How a nanobody grips the helices of uL29, one substitution at a time

The target is the large ribosomal subunit protein uL29, a small, mostly helical protein. The binder is a nanobody, a single antibody domain that reaches its target mainly through three loops, CDR1, CDR2 and CDR3. Every structure and outcome described here is a model's prediction; none has been measured in a laboratory. Residues are numbered sequentially along each chain.

Target sequence: MNDLKLLRSKLSTETIEELYKNLNLLKKELFNLRFQQALGELKNTSRFSLVKKSIARIKTELTKRSNSEEY

Starting nanobody: QVQLVESGGGLVQAGGSLRLSCAASGFTFSLFSMGWYRQAPGKEREFVAAITSNGGSTYYADSVKGRFTISRDNAKNTVYLQMNSLKPEDTAVYYCAVGSEALIGSADGGLYWGQGTQVTVSS

In the predicted complex, the starting design lies across the target's helices, using CDR1 and CDR3. In CDR1, F27 and F32 rest against the target's L25, and F32 also reaches L26. T28 hydrogen-bonds to the target's E14 and N22, while L31 packs against L7 and makes a backbone hydrogen bond to R47. In CDR3, E101 sits by the target's R47 and also hydrogen-bonds to N44 and, through its backbone, to E29. A102 and L103 pack along N32, with L33 and Q36 close by, and L111 covers K28 and E29. From the framework, V2 touches K21. This design is the first current lead, and each variant is compared with the lead of its moment.

What does a large aromatic side chain do at position 28, in CDR1? The substitution is T28Y. T28 is small and polar, with hydrogen bonds to the target's E14 and N22, one of them from its backbone to N22.

Result: The variant is more likely to bind, by the model, and becomes the current lead. Y28 now packs against the target's L7, K10, E14 and N22 and keeps the backbone hydrogen bond to N22. Elsewhere, S100 gains a hydrogen bond to E29, and E101 a salt bridge with R47. The likely reason is size: the ring covers more of the target than threonine can.

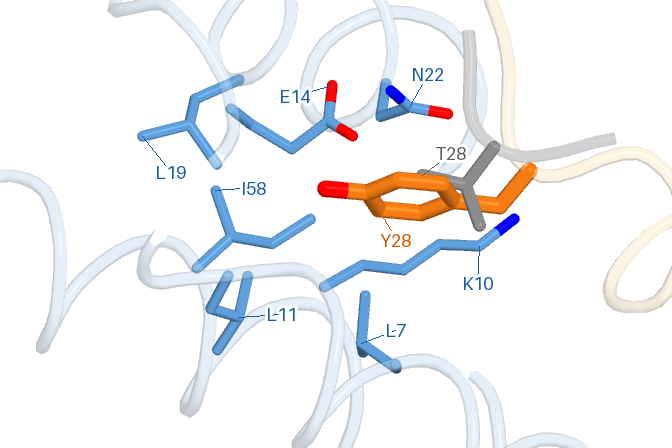
Close-up of T28Y, with the old side chain in gray, the new one in orange and target residues including L7, K10, E14 and N22 in blue. Here and below, any dashes link polar atoms that lie close in one sampled model; the text follows the consensus of the predictions, so the two can differ.

Can CDR1 take an acid while CDR3 gives one up? This variant combines G26D and E101S. G26 only grazes the target's N22. E101 packs against R47, forms a salt bridge with it, and makes a backbone hydrogen bond to E29.

Result: The pair is predicted to impair binding severely, and the current lead stays. The model settles on no reliable placement, so the new contacts cannot be read. Losing the negative charge that faces R47 may contribute, but the two substitutions cannot be separated here.

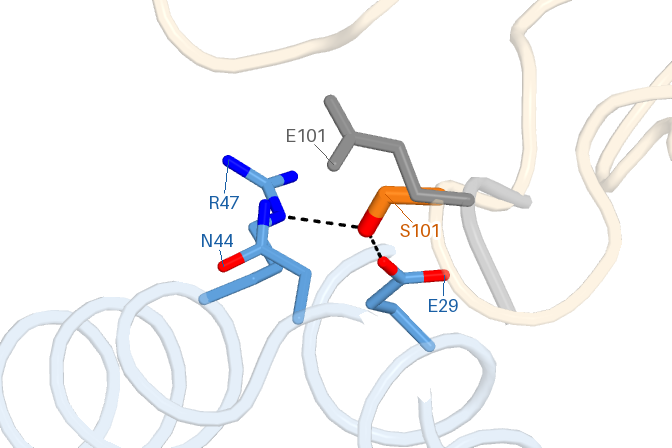
Close-up of E101S, with the target's E29, N44 and R47.

How much does one hydroxyl group matter when it moves from CDR1 to CDR3? The variant carries S33A and A102S. S33 has only a slight contact with the target's R47, while A102 packs against N32 and L33.

Result: This variant is far less likely to bind, by the model, so the lead is unchanged. Neither new residue has a dependable predicted position. A polar serine may suit the spot beside L33 less well than alanine, though S33A could equally share the blame.

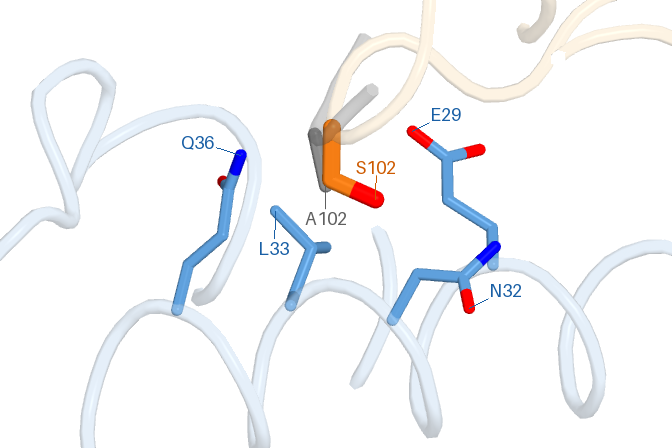
Close-up of A102S, with the target's E29, N32, L33 and Q36.

Does the hydroxyl of Y112, near the end of CDR3, earn its place? Y112F removes it and keeps the ring. Y112 makes only light contact with the target's L25.

Result: The variant is computed to be neither favorable nor unfavorable, ranking about level with the current lead, which is kept. F112 touches L25 just as lightly. Y28 no longer packs against the target's E14 and N22, yet the ranking hardly moves. The lost hydroxyl had no target partner, which probably explains the small effect.

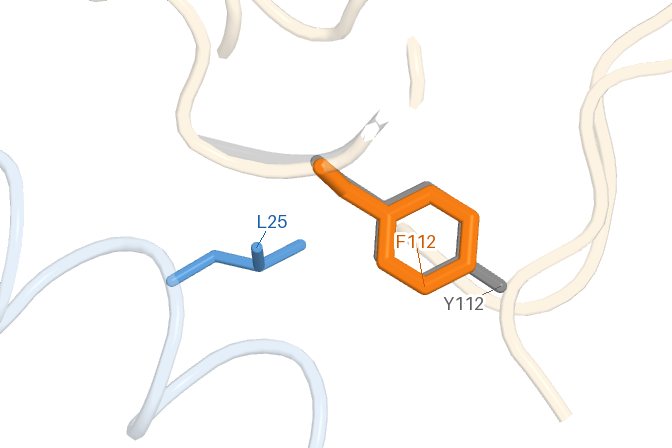
Close-up of Y112F beside the target's L25.

What does E101S do on its own? In the current lead, E101 still has its salt bridge and packing with the target's R47, plus the backbone hydrogen bond to E29.

Result: Alone, the substitution is computed to be strongly unfavorable, and the lead stands. The predicted pose is too uncertain to show what S101 touches. Serine has no charge to offer R47, a plausible cost in this version of the binder.

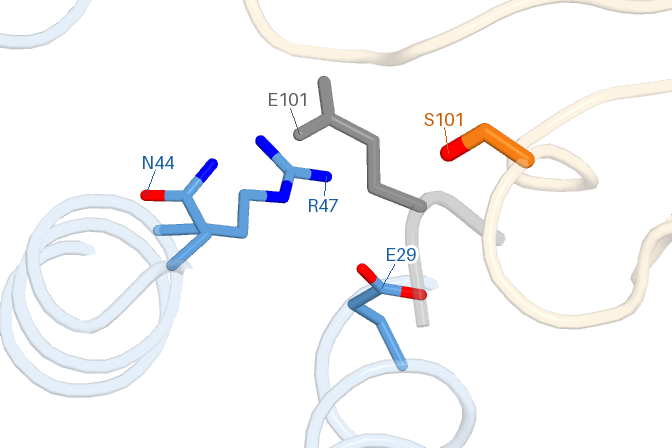
Close-up of E101S laid onto the earlier design's pose, with the target's E29, N44 and R47.

Is there room for a longer polar side chain at position 33, in CDR1? The substitution is S33N. S33 makes only a slight contact with the target's R47.

Result: The variant is less likely to bind, by the model, and is not carried forward. N33 has no trustworthy predicted placement. Asparagine is bulkier than serine, and that extra size may be hard to fit here.

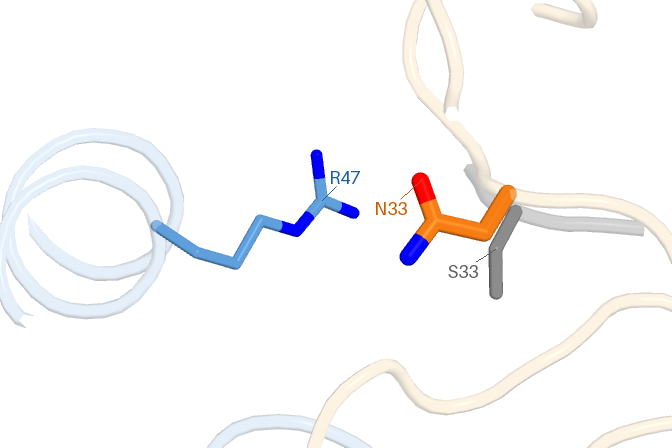
Close-up of S33N near the target's R47.

Could a compact polar residue replace the ring at position 28? The substitution is Y28N. Y28 packs against the target's L7, K10, E14 and N22, and its backbone hydrogen-bonds to N22.

Result: This substitution is predicted to impair binding, so Y28 remains in the lead. N28 keeps only the backbone hydrogen bond to N22. The binder's Q1 gains a backbone hydrogen bond to E17 and V2 packs on K21, but S100 loses its hydrogen bond to E29 and E101 its salt bridge with R47. Asparagine is probably too small and polar to replace the ring's packing.

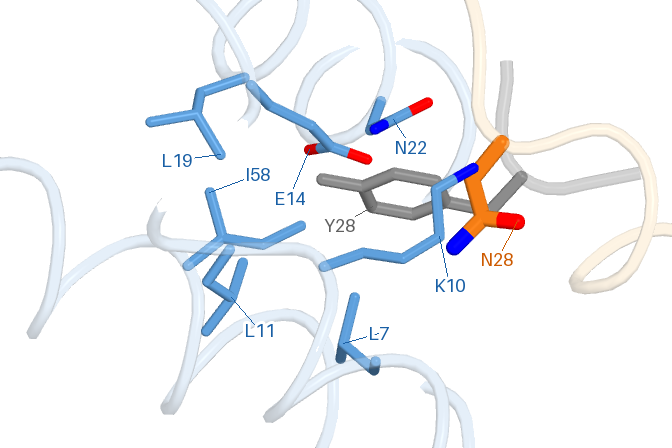
Close-up of Y28N, with target residues including L7, K10, E14 and N22.

What if a ring gives way to a branched aliphatic chain in CDR1, and a small polar residue to a long greasy one in CDR3? The substitutions are F27I and S100M. F27 packs on the target's L25, and S100 hydrogen-bonds to E29 and N32.

Result: Together they are computed to be highly unfavorable, and the current lead holds. The model gives no clear position for either new side chain. Methionine cannot replace serine's side-chain hydrogen bonding, one possible cost, but F27I may matter as much.

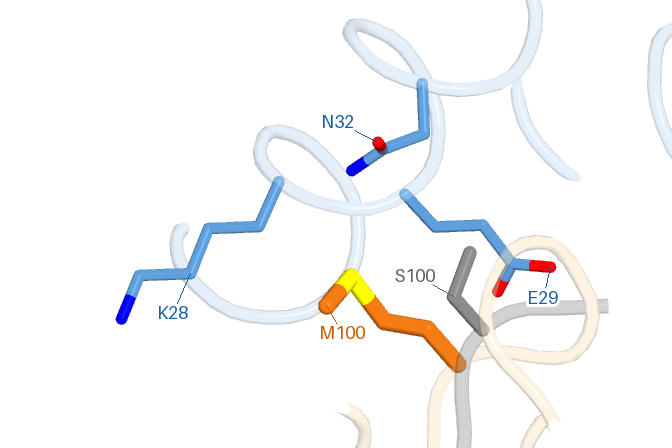
Close-up of S100M, with the target's K28, E29 and N32.

Does more bulk in CDR1 go well with a positive charge in CDR3? This variant carries L31F and S100K. L31 packs among the target's D3, L7 and L50 and makes a backbone hydrogen bond to R47; S100 hydrogen-bonds to E29 and N32.

Result: By the model, this variant is much less likely to bind, and the lead does not change. No settled pose emerges for F31 or K100. Phenylalanine may be too large for leucine's site, but the pair leaves each residue's share unknown.

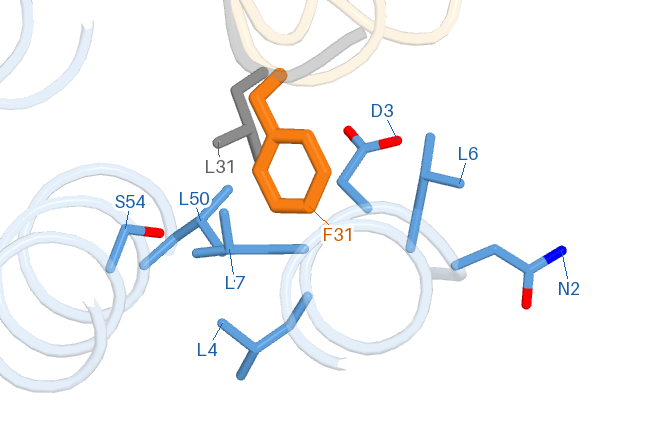
Close-up of L31F laid onto the earlier design's pose, with target residues including D3, L7 and L50.

Can two rings share the work, one in each loop? The substitutions are Y28H and L111Y. Y28 packs against the target's L7, K10, E14 and N22 and has a backbone hydrogen bond to N22. L111 packs on K28 and E29 and makes a backbone hydrogen bond to K28.

Result: The combination is predicted to impair binding, and neither residue is kept. Yet the contacts look rich. H28 packs on the target's L7, K10 and N22 and hydrogen-bonds to E14 and N22. Y111 packs on L25, K28 and E29 and hydrogen-bonds to E29 and N32. S100 does lose its hydrogen bond to N32, but the contacts as a whole do not explain the poorer ranking.

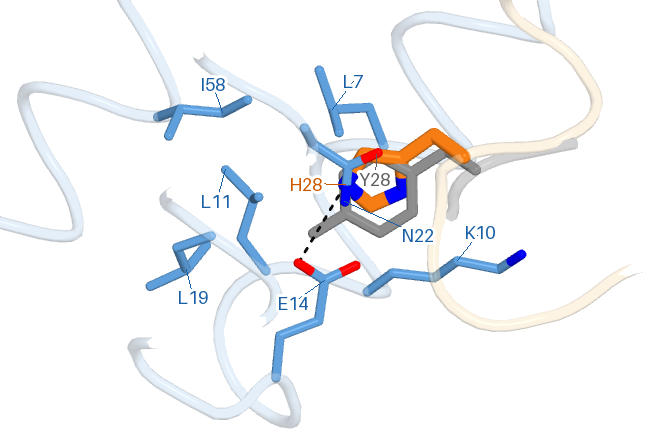
Close-up of Y28H, with target residues including L7, K10, E14 and N22.

What if the acid leaves position 101 and another appears at position 112? The variant combines E101S with Y112D. E101 packs on and forms a salt bridge with the target's R47, with a backbone hydrogen bond to E29; Y112 lightly touches L25.

Result: The pair is predicted to improve binding and becomes the current lead. S101 hydrogen-bonds to the target's E29 through both backbone and side chain, and D112 forms a salt bridge with K21. V98 now packs on L25, and A102 reaches Q36. Y28 no longer packs on E14 and N22, and S100 loses its hydrogen bond to E29. The acid at 112 may offset the charge given up at 101, though Y112D has not been tested alone.

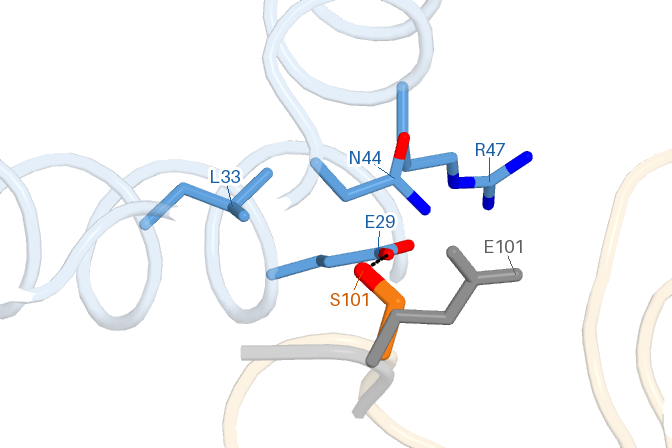
Close-up of E101S, with the target's E29, L33, N44 and R47.

Can residues with almost no hold on the target still matter? G99V and A107P both fall in CDR3. G99 barely meets the target's E29, and A107 has no lasting contact.

Result: The variant is more likely to bind, by the model, and it takes over as the current lead. Neither V99 nor P107 has a steady contact with the target, and V98 even loses its packing on L25. The contacts do not explain the gain; any benefit is presumably indirect, perhaps through the shape of the loop itself.

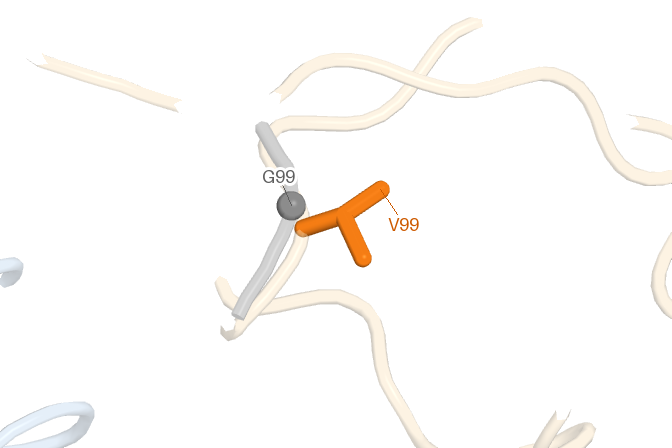
Close-up of G99V, where no target residue is close enough to be drawn.

What do two larger polar side chains bring, one in CDR2 and one in CDR3? The substitutions are S53N and A102H. S53 only brushes the target's R47. A102 packs on N32, L33 and Q36, and its backbone hydrogen-bonds to Q36.

Result: Together they are computed to be very unfavorable, and the lead is retained. N53 gains a hydrogen bond to the target's D3. H102 still packs on N32, L33 and Q36 and hydrogen-bonds to the backbone of N32, but the backbone bond to Q36 is gone. S100 also loses its bond to N32, and L111 its packing on L25. Histidine's size may disturb this close-packed spot, but the pair does not isolate it.

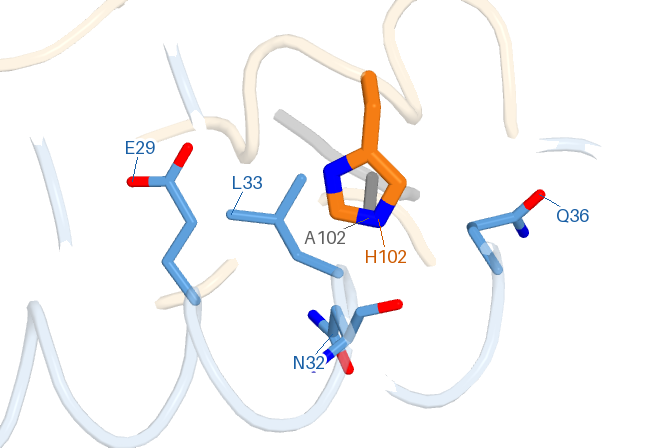
Close-up of A102H, with the target's E29, N32, L33 and Q36.

Would the earlier residues at 101 and 112 serve just as well in the current lead? S101E and D112Y restore both. S101 hydrogen-bonds to the target's E29 through backbone and side chain; D112 now touches L25 only lightly.

Result: Restoring them is predicted to impair binding greatly, so S101 and D112 stay. E101 packs on the target's R47 again and hydrogen-bonds to N44, keeping its backbone bond to E29, while Y112 just touches L25. A102 loses its backbone bond to Q36, and L111 its packing on L25. These contacts only partly account for so large a drop.

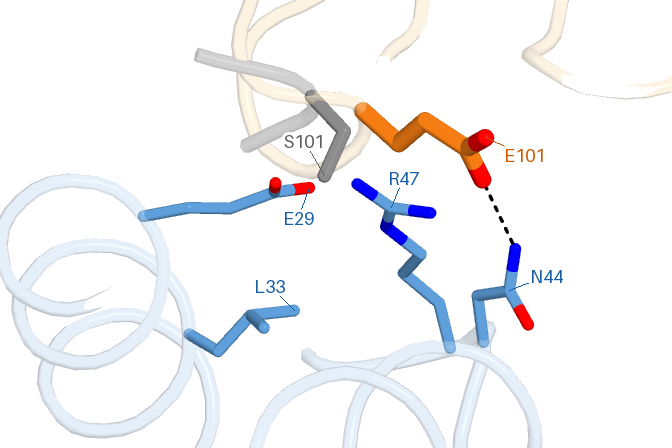
Close-up of S101E, with the target's E29, L33, N44 and R47.

What if glutamate returns at 101 while its neighbor grows? The variant carries S101E and A102L, with D112 left in place. S101 holds the target's E29 with backbone and side-chain hydrogen bonds, and A102 packs on N32, L33 and Q36 with a backbone hydrogen bond to Q36.

Result: The variant is far less likely to bind, by the model, and the lead remains. Neither new residue can be placed with confidence. A negative charge near the target's E29 and added bulk at 102 are both possible causes, and this pair cannot tell them apart.

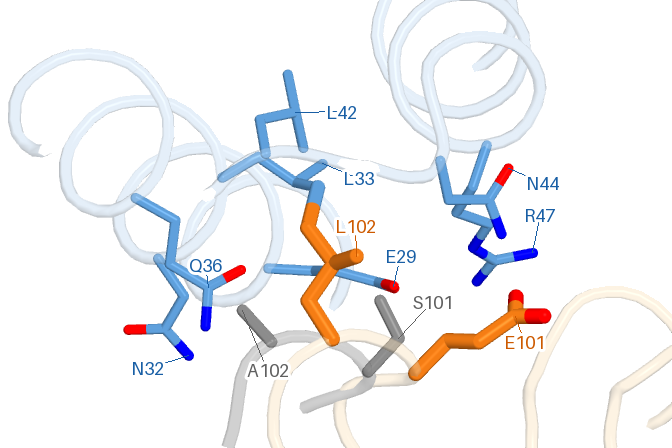
Close-up of A102L and S101E, with target residues including E29, N32, L33, Q36 and R47.

How much does the side chain of L103 contribute? L103G strips it away. In the current lead, L103 packs on the target's N32.

Result: The substitution is computed to be unfavorable, and L103 is kept. G103 has no steady contact with the target. Glycine has no side chain to pack with, which probably accounts for the loss.

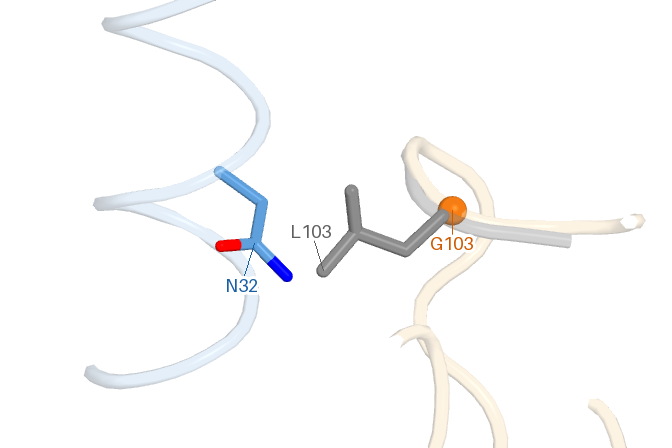
Close-up of L103G beside the target's N32.

The overall best is therefore the lead that carries T28Y, G99V, E101S, A107P and Y112D. The model ranks it far above the starting design and is confident of its interface, though whether it really binds is unknown.

Best design: QVQLVESGGGLVQAGGSLRLSCAASGFYFSLFSMGWYRQAPGKEREFVAAITSNGGSTYYADSVKGRFTISRDNAKNTVYLQMNSLKPEDTAVYYCAVVSSALIGSPDGGLDWGQGTQVTVSS

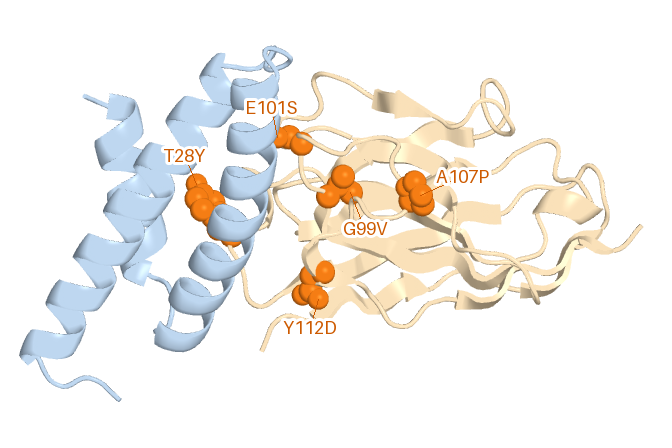
The whole final complex, with the target in pale blue, the binder in pale orange and the side chains that differ from the start as orange spheres.

What does this target want from a binder? In CDR1, the predictions favor a large aromatic residue at 28, lying over the target's L7 and K10: tyrosine outranks both threonine and asparagine, while histidine was tried only alongside L111Y. F27 and F32 cover the target's leucines L25 and L26, and L31 sits close by. Keeping them is sensible, though F27 and L31 were changed only in pairs and F32 never. Position 33 is better left as serine than enlarged to asparagine.

In CDR3, the predictions favor a small alanine at 102, against the target's N32, L33 and Q36. Serine, histidine and leucine all fare far worse there, but always with a second substitution. L103 needs its greasy side chain, and S100 and L111 are best left alone, with the same caution about pairs.

Positions 101 and 112 should be chosen together. Serine at 101 is predicted to be poor beside Y112 but good beside D112, where it bonds to the target's E29. An acid at 112 faces the basic K21, although that salt bridge is not a lasting feature of the final model. V99 and P107 are favored as a pair without touching the target, a reminder that not every useful change lies at the contact surface.

What to avoid, on these predictions, is shrinking the side chains that pack at 28 and 103, crowding position 33, or changing 101 without regard to 112.